# Recognition of an HU family DNA-binding protein by a helical minibinder

The target was an HU family protein from Nitrospinota, a member of a group of small bacterial proteins that bind and bend DNA.

Target sequence: MIRSDLAEKLALKMNISKLEADRLILTFCEAIEANLKKDGKVAIQGFGSFVLREYSPRTGKKPVSGEEIEIPARRKPAFRPSKELLKLVNNEREPRSLQSSKEVSQGLSISF

Its site was largely hydrophobic, combining a helical surface around L24, F28 and I32 with strands bearing I44, F47, F50 and F79. The binder, a minibinder of 68 residues, met this surface with three helices.

Starting binder sequence: GSEELVRIAVKEAKPAVAKYANMSEEELEKKLRRLVKAFRYYAEEVKDNEEIAILGLLIIAVLEALDQ

Predicted structure:
Amino acid sequence: MIRSDLAEKLALKMNISKLEADRLILTFCEAIEANLKKDGKVAIQGFGSFVLREYSPRTGKKPVSGEEIEIPARRKPAFRPSKELLKLVNNEREPRSLQSSKEVSQGLSISF
Amino acid sequence: GSEELVRIAVKEAKPAVAKYANMSEEELEKKLRRLVKAFRYYAEEVKDNEEIAILGLLIIAVLEALDQ
Repeated sequence: MIRSDLAEKLALKMNISKLEADRLILTFCEAIEANLKKDGKVAIQGFGSFVLREYSPRTGKKPVSGEEIEIPARRKPAFRPSKELLKLVNNEREPRSLQSSKEVSQGLSISF
Repeated sequence: GSEELVRIAVKEAKPAVAKYANMSEEELEKKLRRLVKAFRYYAEEVKDNEEIAILGLLIIAVLEALDQ
């Protein structure tokens, strides 16, 4: 499903224009990017979190000259499901080996 | 960009639909309206990117639940 499809679905359920629905989705995406740039994550209780995944710098070579170049470290968004969500998806086949406190990083607790 | 974020959010929200299994369509639609109202407030008045992101993900989850 792409952004345009999500906007249509939201518009239908809210009885608003697709343009307004798309504006809400864009605002959401910008907020996620801002949180990732600021804190490296945004967490949702019961779902998981968006995080930045870092890729290590490495050395490569230019194709013709053979000159060594540095390929910089890079960061990409990824989603880390909560253990609660993983249990639901996997029919509770994931073991609960480490019972340390779940990561909760939020200013406002919103639950289902 | 935004297409990838939406794709991830929608994909990862689908399994959480079971958490809404005991809510009627009417209850879910009421929840959706309240979430959007809060989202607009935090987006337009408070401009709190953490709350906007949280509320947006919850909106997507409720939309996926309504498709069940």

All structures and changes in binding described here were computed, not measured. Each candidate was compared with the parent sequence, the best design up to that point, and every edit was made in the binder.

## E12->A

The E12->A candidate showed a large predicted loss in affinity and was set aside. In the parent sequence, E12 of helix 1 lay against target F79. The candidate could not be placed reliably on the target, so no contacts explained the loss.

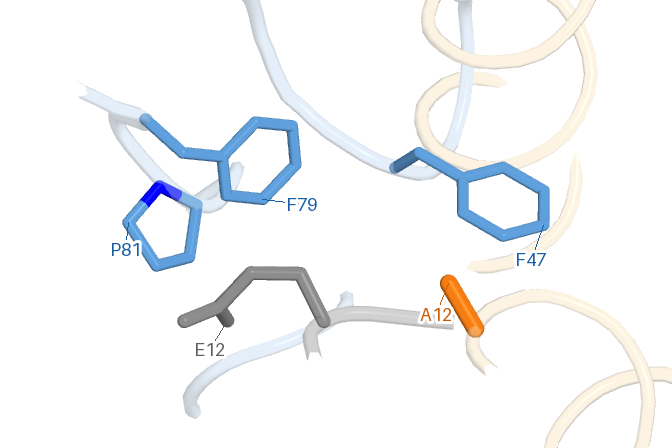
E12->A laid onto the parent's pose, with the old side chain gray, the new one orange and target F47, F79 and P81 blue. Here and below, any dashes link polar atoms that lie close in one sampled model; the discussion ignores those that don't recur across predictions.

## A9->L/I54->K

Of the parent sequence and A9->L/I54->K, the better predicted binder was the candidate, and both edits were carried forward. In helix 1, A9 had touched only target F28, whereas leucine also reached I32 and F50. In helix 3, lysine kept isoleucine's contact with target I44, presumably through its hydrocarbon stem. Binder K19 also gained contacts with target L85 and F112. Broader packing may have helped, but neither edit could be credited alone.

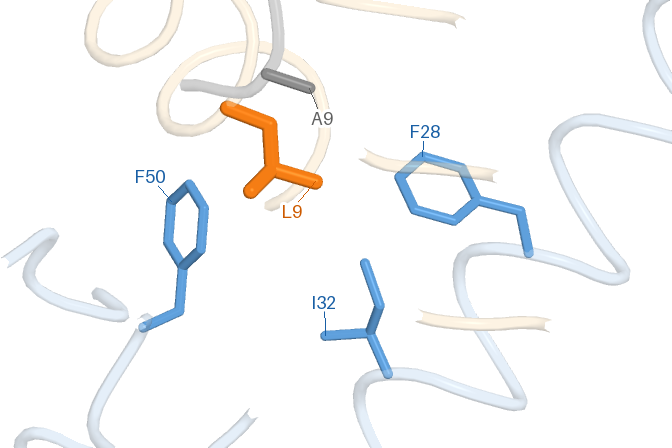
A9->L beside target F28, I32 and F50.

## E4->R/F39->V

The modelled interface after E4->R/F39->V was plausibly far less stable, and the parent sequence stood. E4 in helix 1 had only grazed target K76, while F39 in helix 2 had rested on target L24, T27 and F28. Valine would cover less of that patch, although the charge reversal may also have mattered. No dependable complex emerged to settle the question.

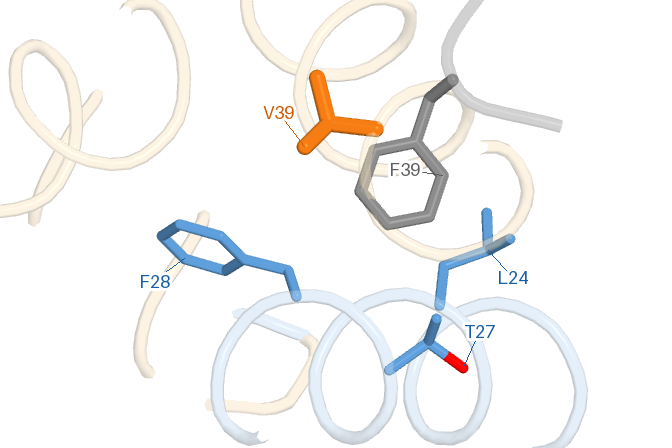
F39->V laid onto the parent's pose, with target L24, T27 and F28.

## V6->Y/L58->I

Predicted binding after V6->Y/L58->I was, tentatively, much reduced, and the pair was dropped. V6 in helix 1 had met target R3 and L6, and L58 in helix 3 had met target F112. Tyrosine's bulk or isoleucine's branching near the backbone may have fitted poorly, but the candidate's placement was too uncertain to tell.

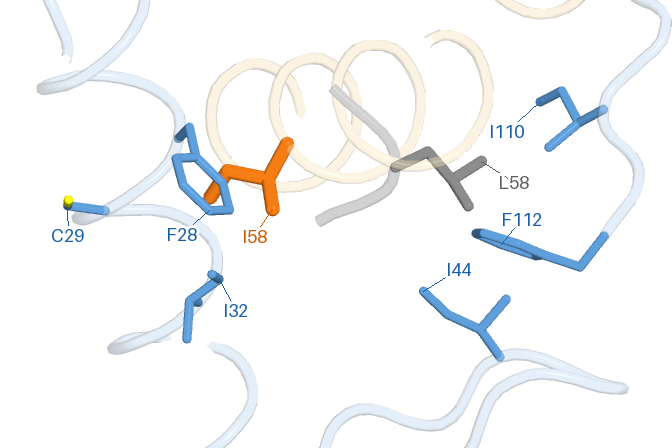
L58->I laid onto the parent's pose, with target residues including I44, I110 and F112.

## L9->A/P15->I

L9->A/P15->I was a predicted gain for binding and became the parent sequence. Restoring alanine gave up target I32 and F50 while keeping F28. Farther along helix 1, P15 had merely brushed target L85 and V89, whereas isoleucine settled against L85. Replacing proline also restores a backbone hydrogen-bond donor, so better packing or a steadier helix may have contributed, though the edits were not separated.

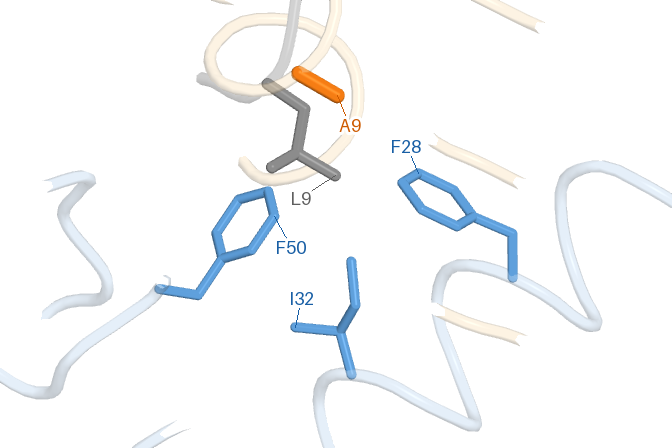
L9->A beside target F28, I32 and F50.

## L57->F

In the L57->F candidate, the computed association with the target was stronger than in the parent sequence, and the edit was kept. Leucine in helix 3 had contacted target I44, F47 and F79; phenylalanine retained these and added F50. The larger ring probably suited this cluster of aromatic side chains.

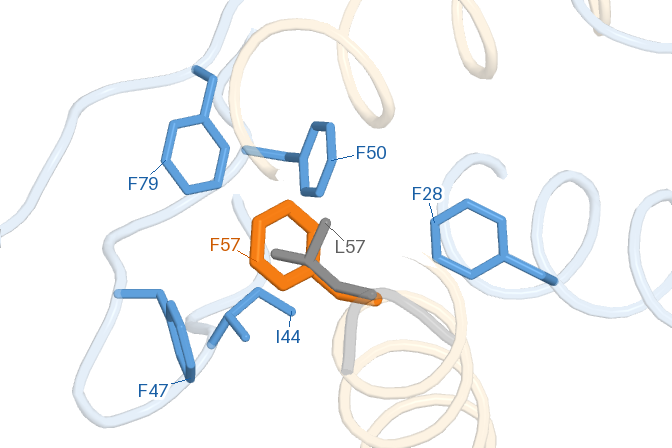
L57->F among target F28, I44, F47, F50 and F79.

## E12->A in a changed parent sequence

This time E12->A showed a predicted gain in affinity, and it was carried forward. Alanine kept glutamate's contact with target F79, while binder I8, A9 and K19 gained contacts with target A78, F50 and L85, respectively. A small, uncharged residue may have let helix 1 settle against the aromatic surface. Since the same edit had earlier fared badly, its benefit apparently depended on one or more of I15, K54 and F57 in the binder.

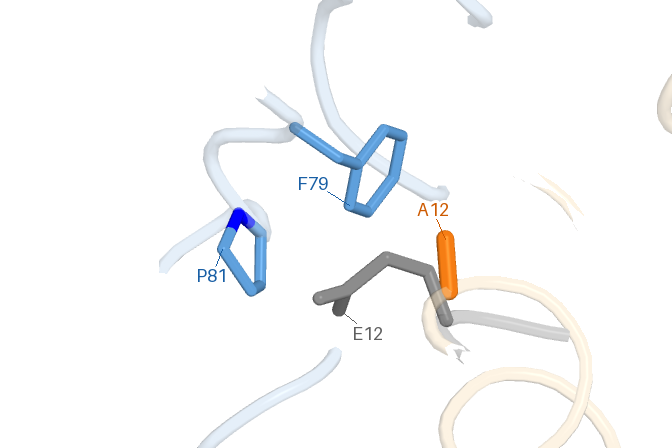
E12->A beside target F79 and P81.

## L32->W/F39->Y

Between the parent sequence and L32->W/F39->Y, the better predicted binder was by far the parent, which was retained. In helix 2, L32 had touched target M14, and F39 had covered target L24, T27 and F28. Tryptophan adds bulk and tyrosine a hydroxyl that is costly to bury. Either might have interfered, but the candidate yielded no trustworthy arrangement.

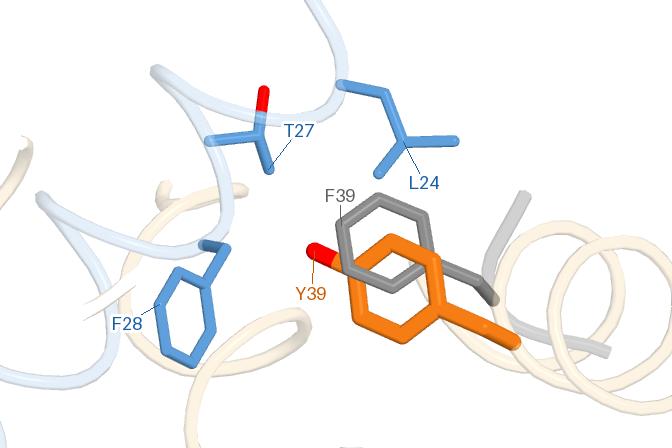
F39->Y laid onto the parent's pose, with target L24, T27 and F28.

## A53->I/E64->I

After A53->I/E64->I, the modelled interface was plausibly much less stable, and neither helix 3 edit was kept. A53 had sat against target A31 and I32; isoleucine also reached N35, V42 and I44. Meanwhile, position 64 exchanged a salt bridge with target K9 for a glancing contact with M1. Crowding at position 53, the lost charge pair, or both could have outweighed the added contacts.

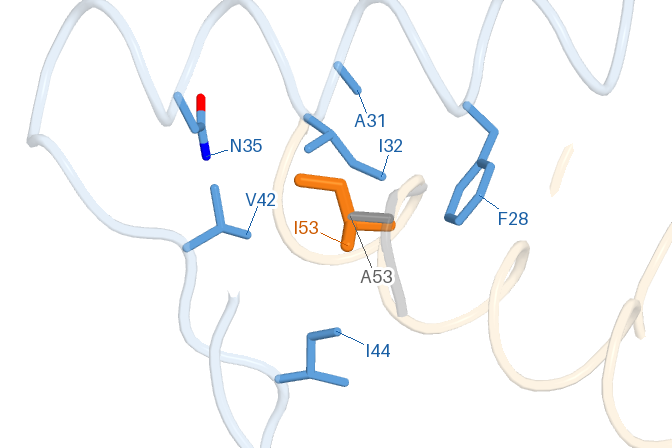
A53->I among target F28, A31, I32, N35, V42 and I44.

## I52->T

Computed binding after I52->T was tentatively judged far weaker, and isoleucine stayed. I52 in helix 3 had lain across target T27 and A31. Threonine is similarly branched but smaller and polar, which suggested a need for hydrophobic cover here, although its own contacts could not be established.

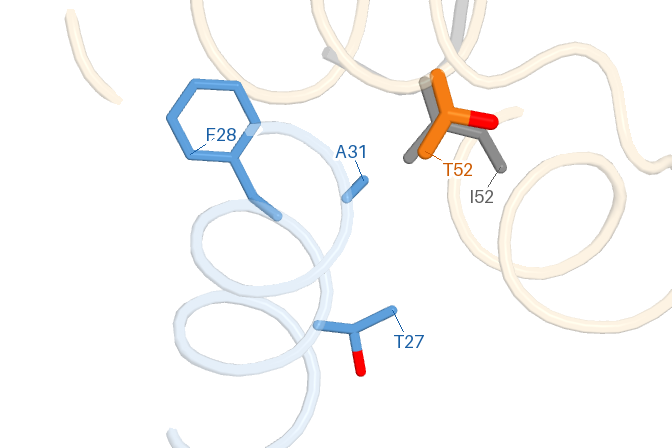
I52->T beside target T27, F28 and A31.

## L66->V

L66->V was a large predicted loss for binding and was discarded. Near the end of helix 3, L66 had leaned on target K13. Valine's shorter reach or lower helix propensity might have been responsible, but there was no reliable complex to inspect.

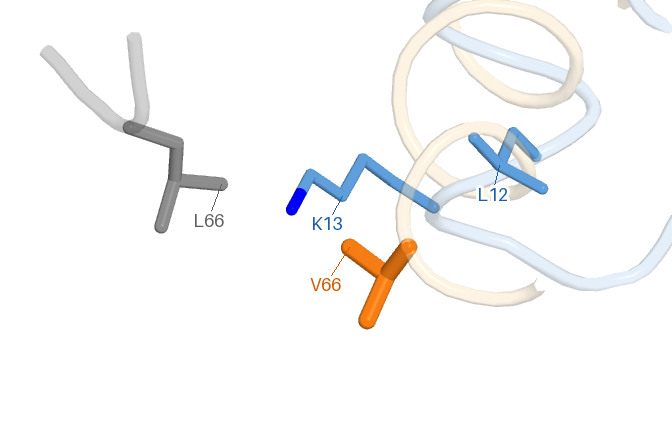
L66->V laid onto the parent's pose, with target L12 and K13.

## I8->E/L35->D

With I8->E/L35->D, the predicted association was about as strong as in the parent sequence, which remained in place. Glutamate in helix 1 preserved isoleucine's contacts with target F50, P77 and A78, and both touched F79 and hydrogen-bonded to its backbone. Position 35 in helix 2 made no consistent target contact before or after. Binder E50 came near the like-charged target D39, possibly offsetting the new bond.

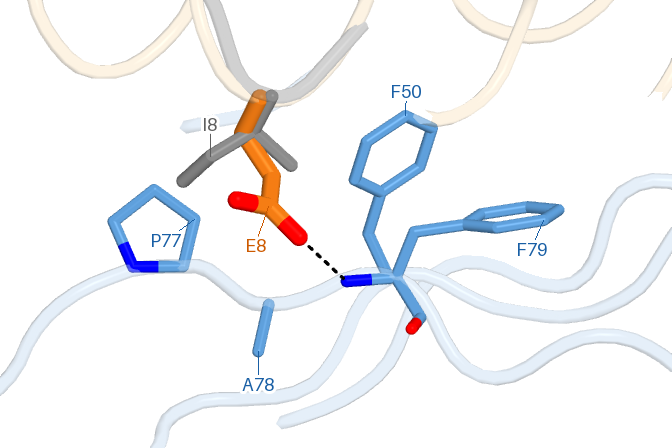
I8->E beside target F50, P77, A78 and F79.

## I15->E

The I15->E candidate showed a steep predicted loss in affinity and was rejected. I15 in helix 1 had rested on target L85, and with glutamate no convincing binding mode was found. A carboxylate was probably a poor partner for that nonpolar surface.

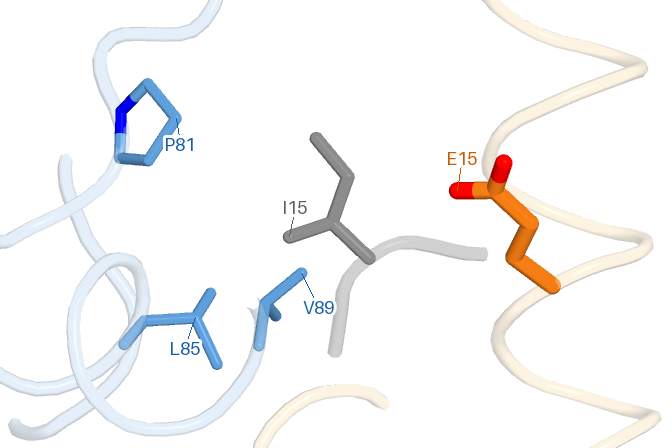
I15->E laid onto the parent's pose, with target P81, L85 and V89.

## E3->Q/A9->M

Of the parent sequence and E3->Q/A9->M, the parent was expected to bind better, so both helix 1 edits were dropped. Glutamine preserved the hydrogen bond to the backbone of target R3. Methionine added target I32 to alanine's contacts with F28 and F50, but binder I8, V10 and V36 lost target A78, L6 and L24, respectively. The longer side chain may have shifted the binder, though its effect was not isolated.

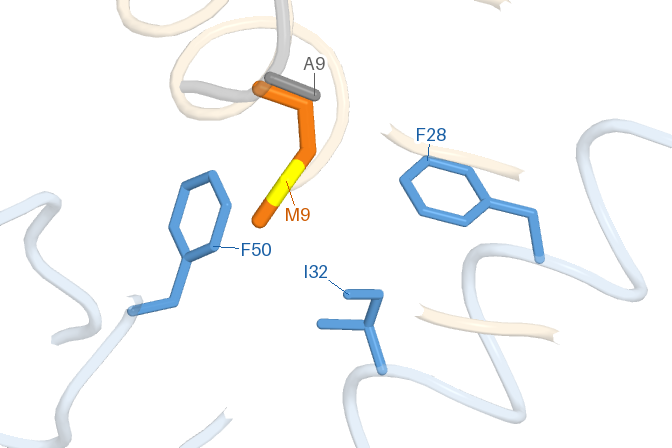
A9->M beside target F28, I32 and F50.

## R34->V

The modelled interface after R34->V was plausibly as stable as before, and the parent sequence stood. Arginine in helix 2 had touched target F112, whereas valine found no lasting partner. That contact therefore seemed to contribute little.

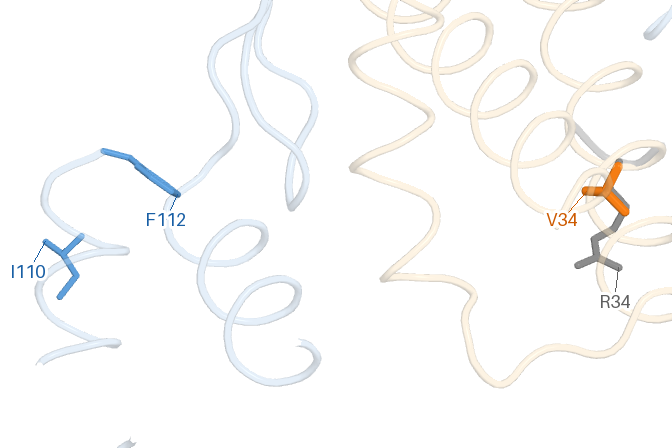
R34->V with target I110 and F112.

## E4->L

Predicted binding after E4->L was, tentatively, unchanged, and the edit was not adopted. Both side chains lay against target P77 from the start of helix 1, suggesting that this contact did not depend on a negative charge.

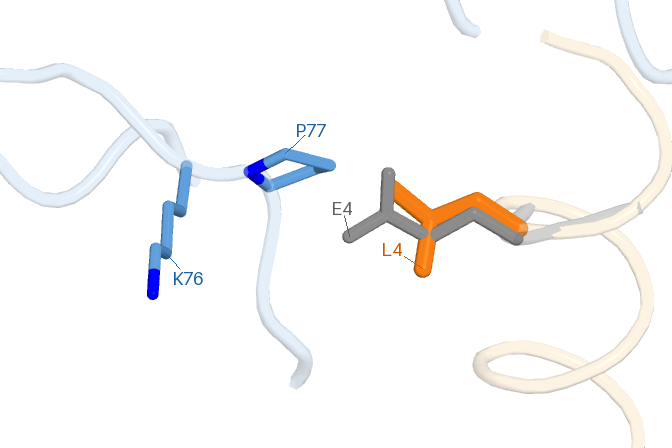
E4->L beside target K76 and P77.

## I8->K/E64->L

I8->K/E64->L was a large computed loss for binding and was not kept. Lysine in helix 1 still touched target P77 and hydrogen-bonded to its backbone, but gave up F50 and A78. Leucine in helix 3 met target M1 in place of the salt bridge with K9, and binder E3 lost its hydrogen bond to target R3. Both candidates lacking E64 thus fared badly, implicating the salt bridge without isolating it.

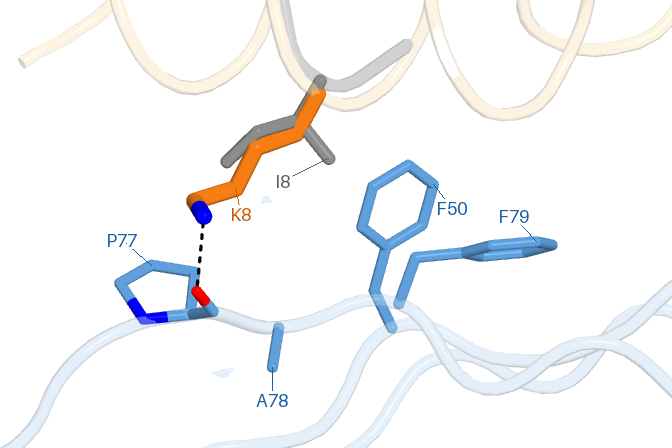
I8->K with target F50, P77, A78 and F79.

## The resulting design

The best design carried E12->A/P15->I/I54->K/L57->F. It was predicted to bind far better than the starting binder, and its interface was modelled with confidence.

Final binder sequence: GSEELVRIAVKAAKIAVAKYANMSEEELEKKLRRLVKAFRYYAEEVKDNEEIAKLGFLIIAVLEALDQ

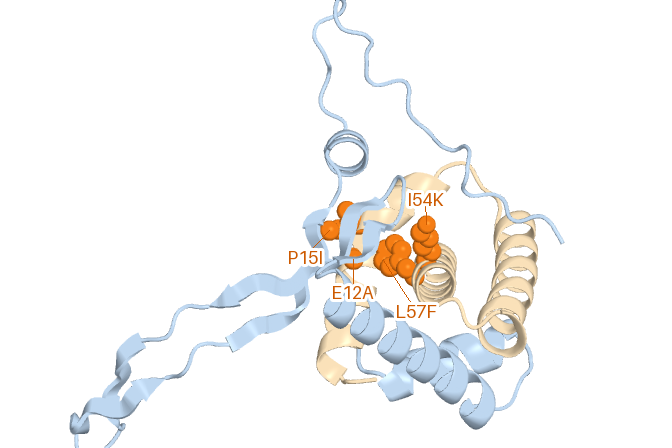
The final complex, with the target pale blue, the binder pale orange and side chains that differ from the start as orange spheres.

## What the target wanted from a binder

The predictions favored hydrophobic side chains matched to the available space: an aromatic ring at binder position 57 against target I44, F47, F50 and F79, isoleucine at 15 against target L85, isoleucine at 52 across target T27 and A31, and leucine at 66 along target K13. Alanine at 12 was favored beside target F79, but only once the other retained edits were present. Paired edits gave less certain support for keeping binder F39, small residues at 9 and 53, and the salt bridge from E64 to target K9.

Binder positions 4 and 34 tolerated leucine and valine, respectively. The predictions disfavored a negative charge at 15, a smaller polar residue at 52 and a shorter branched one at 66, and extra contacts from a larger side chain did not by themselves ensure better predicted binding.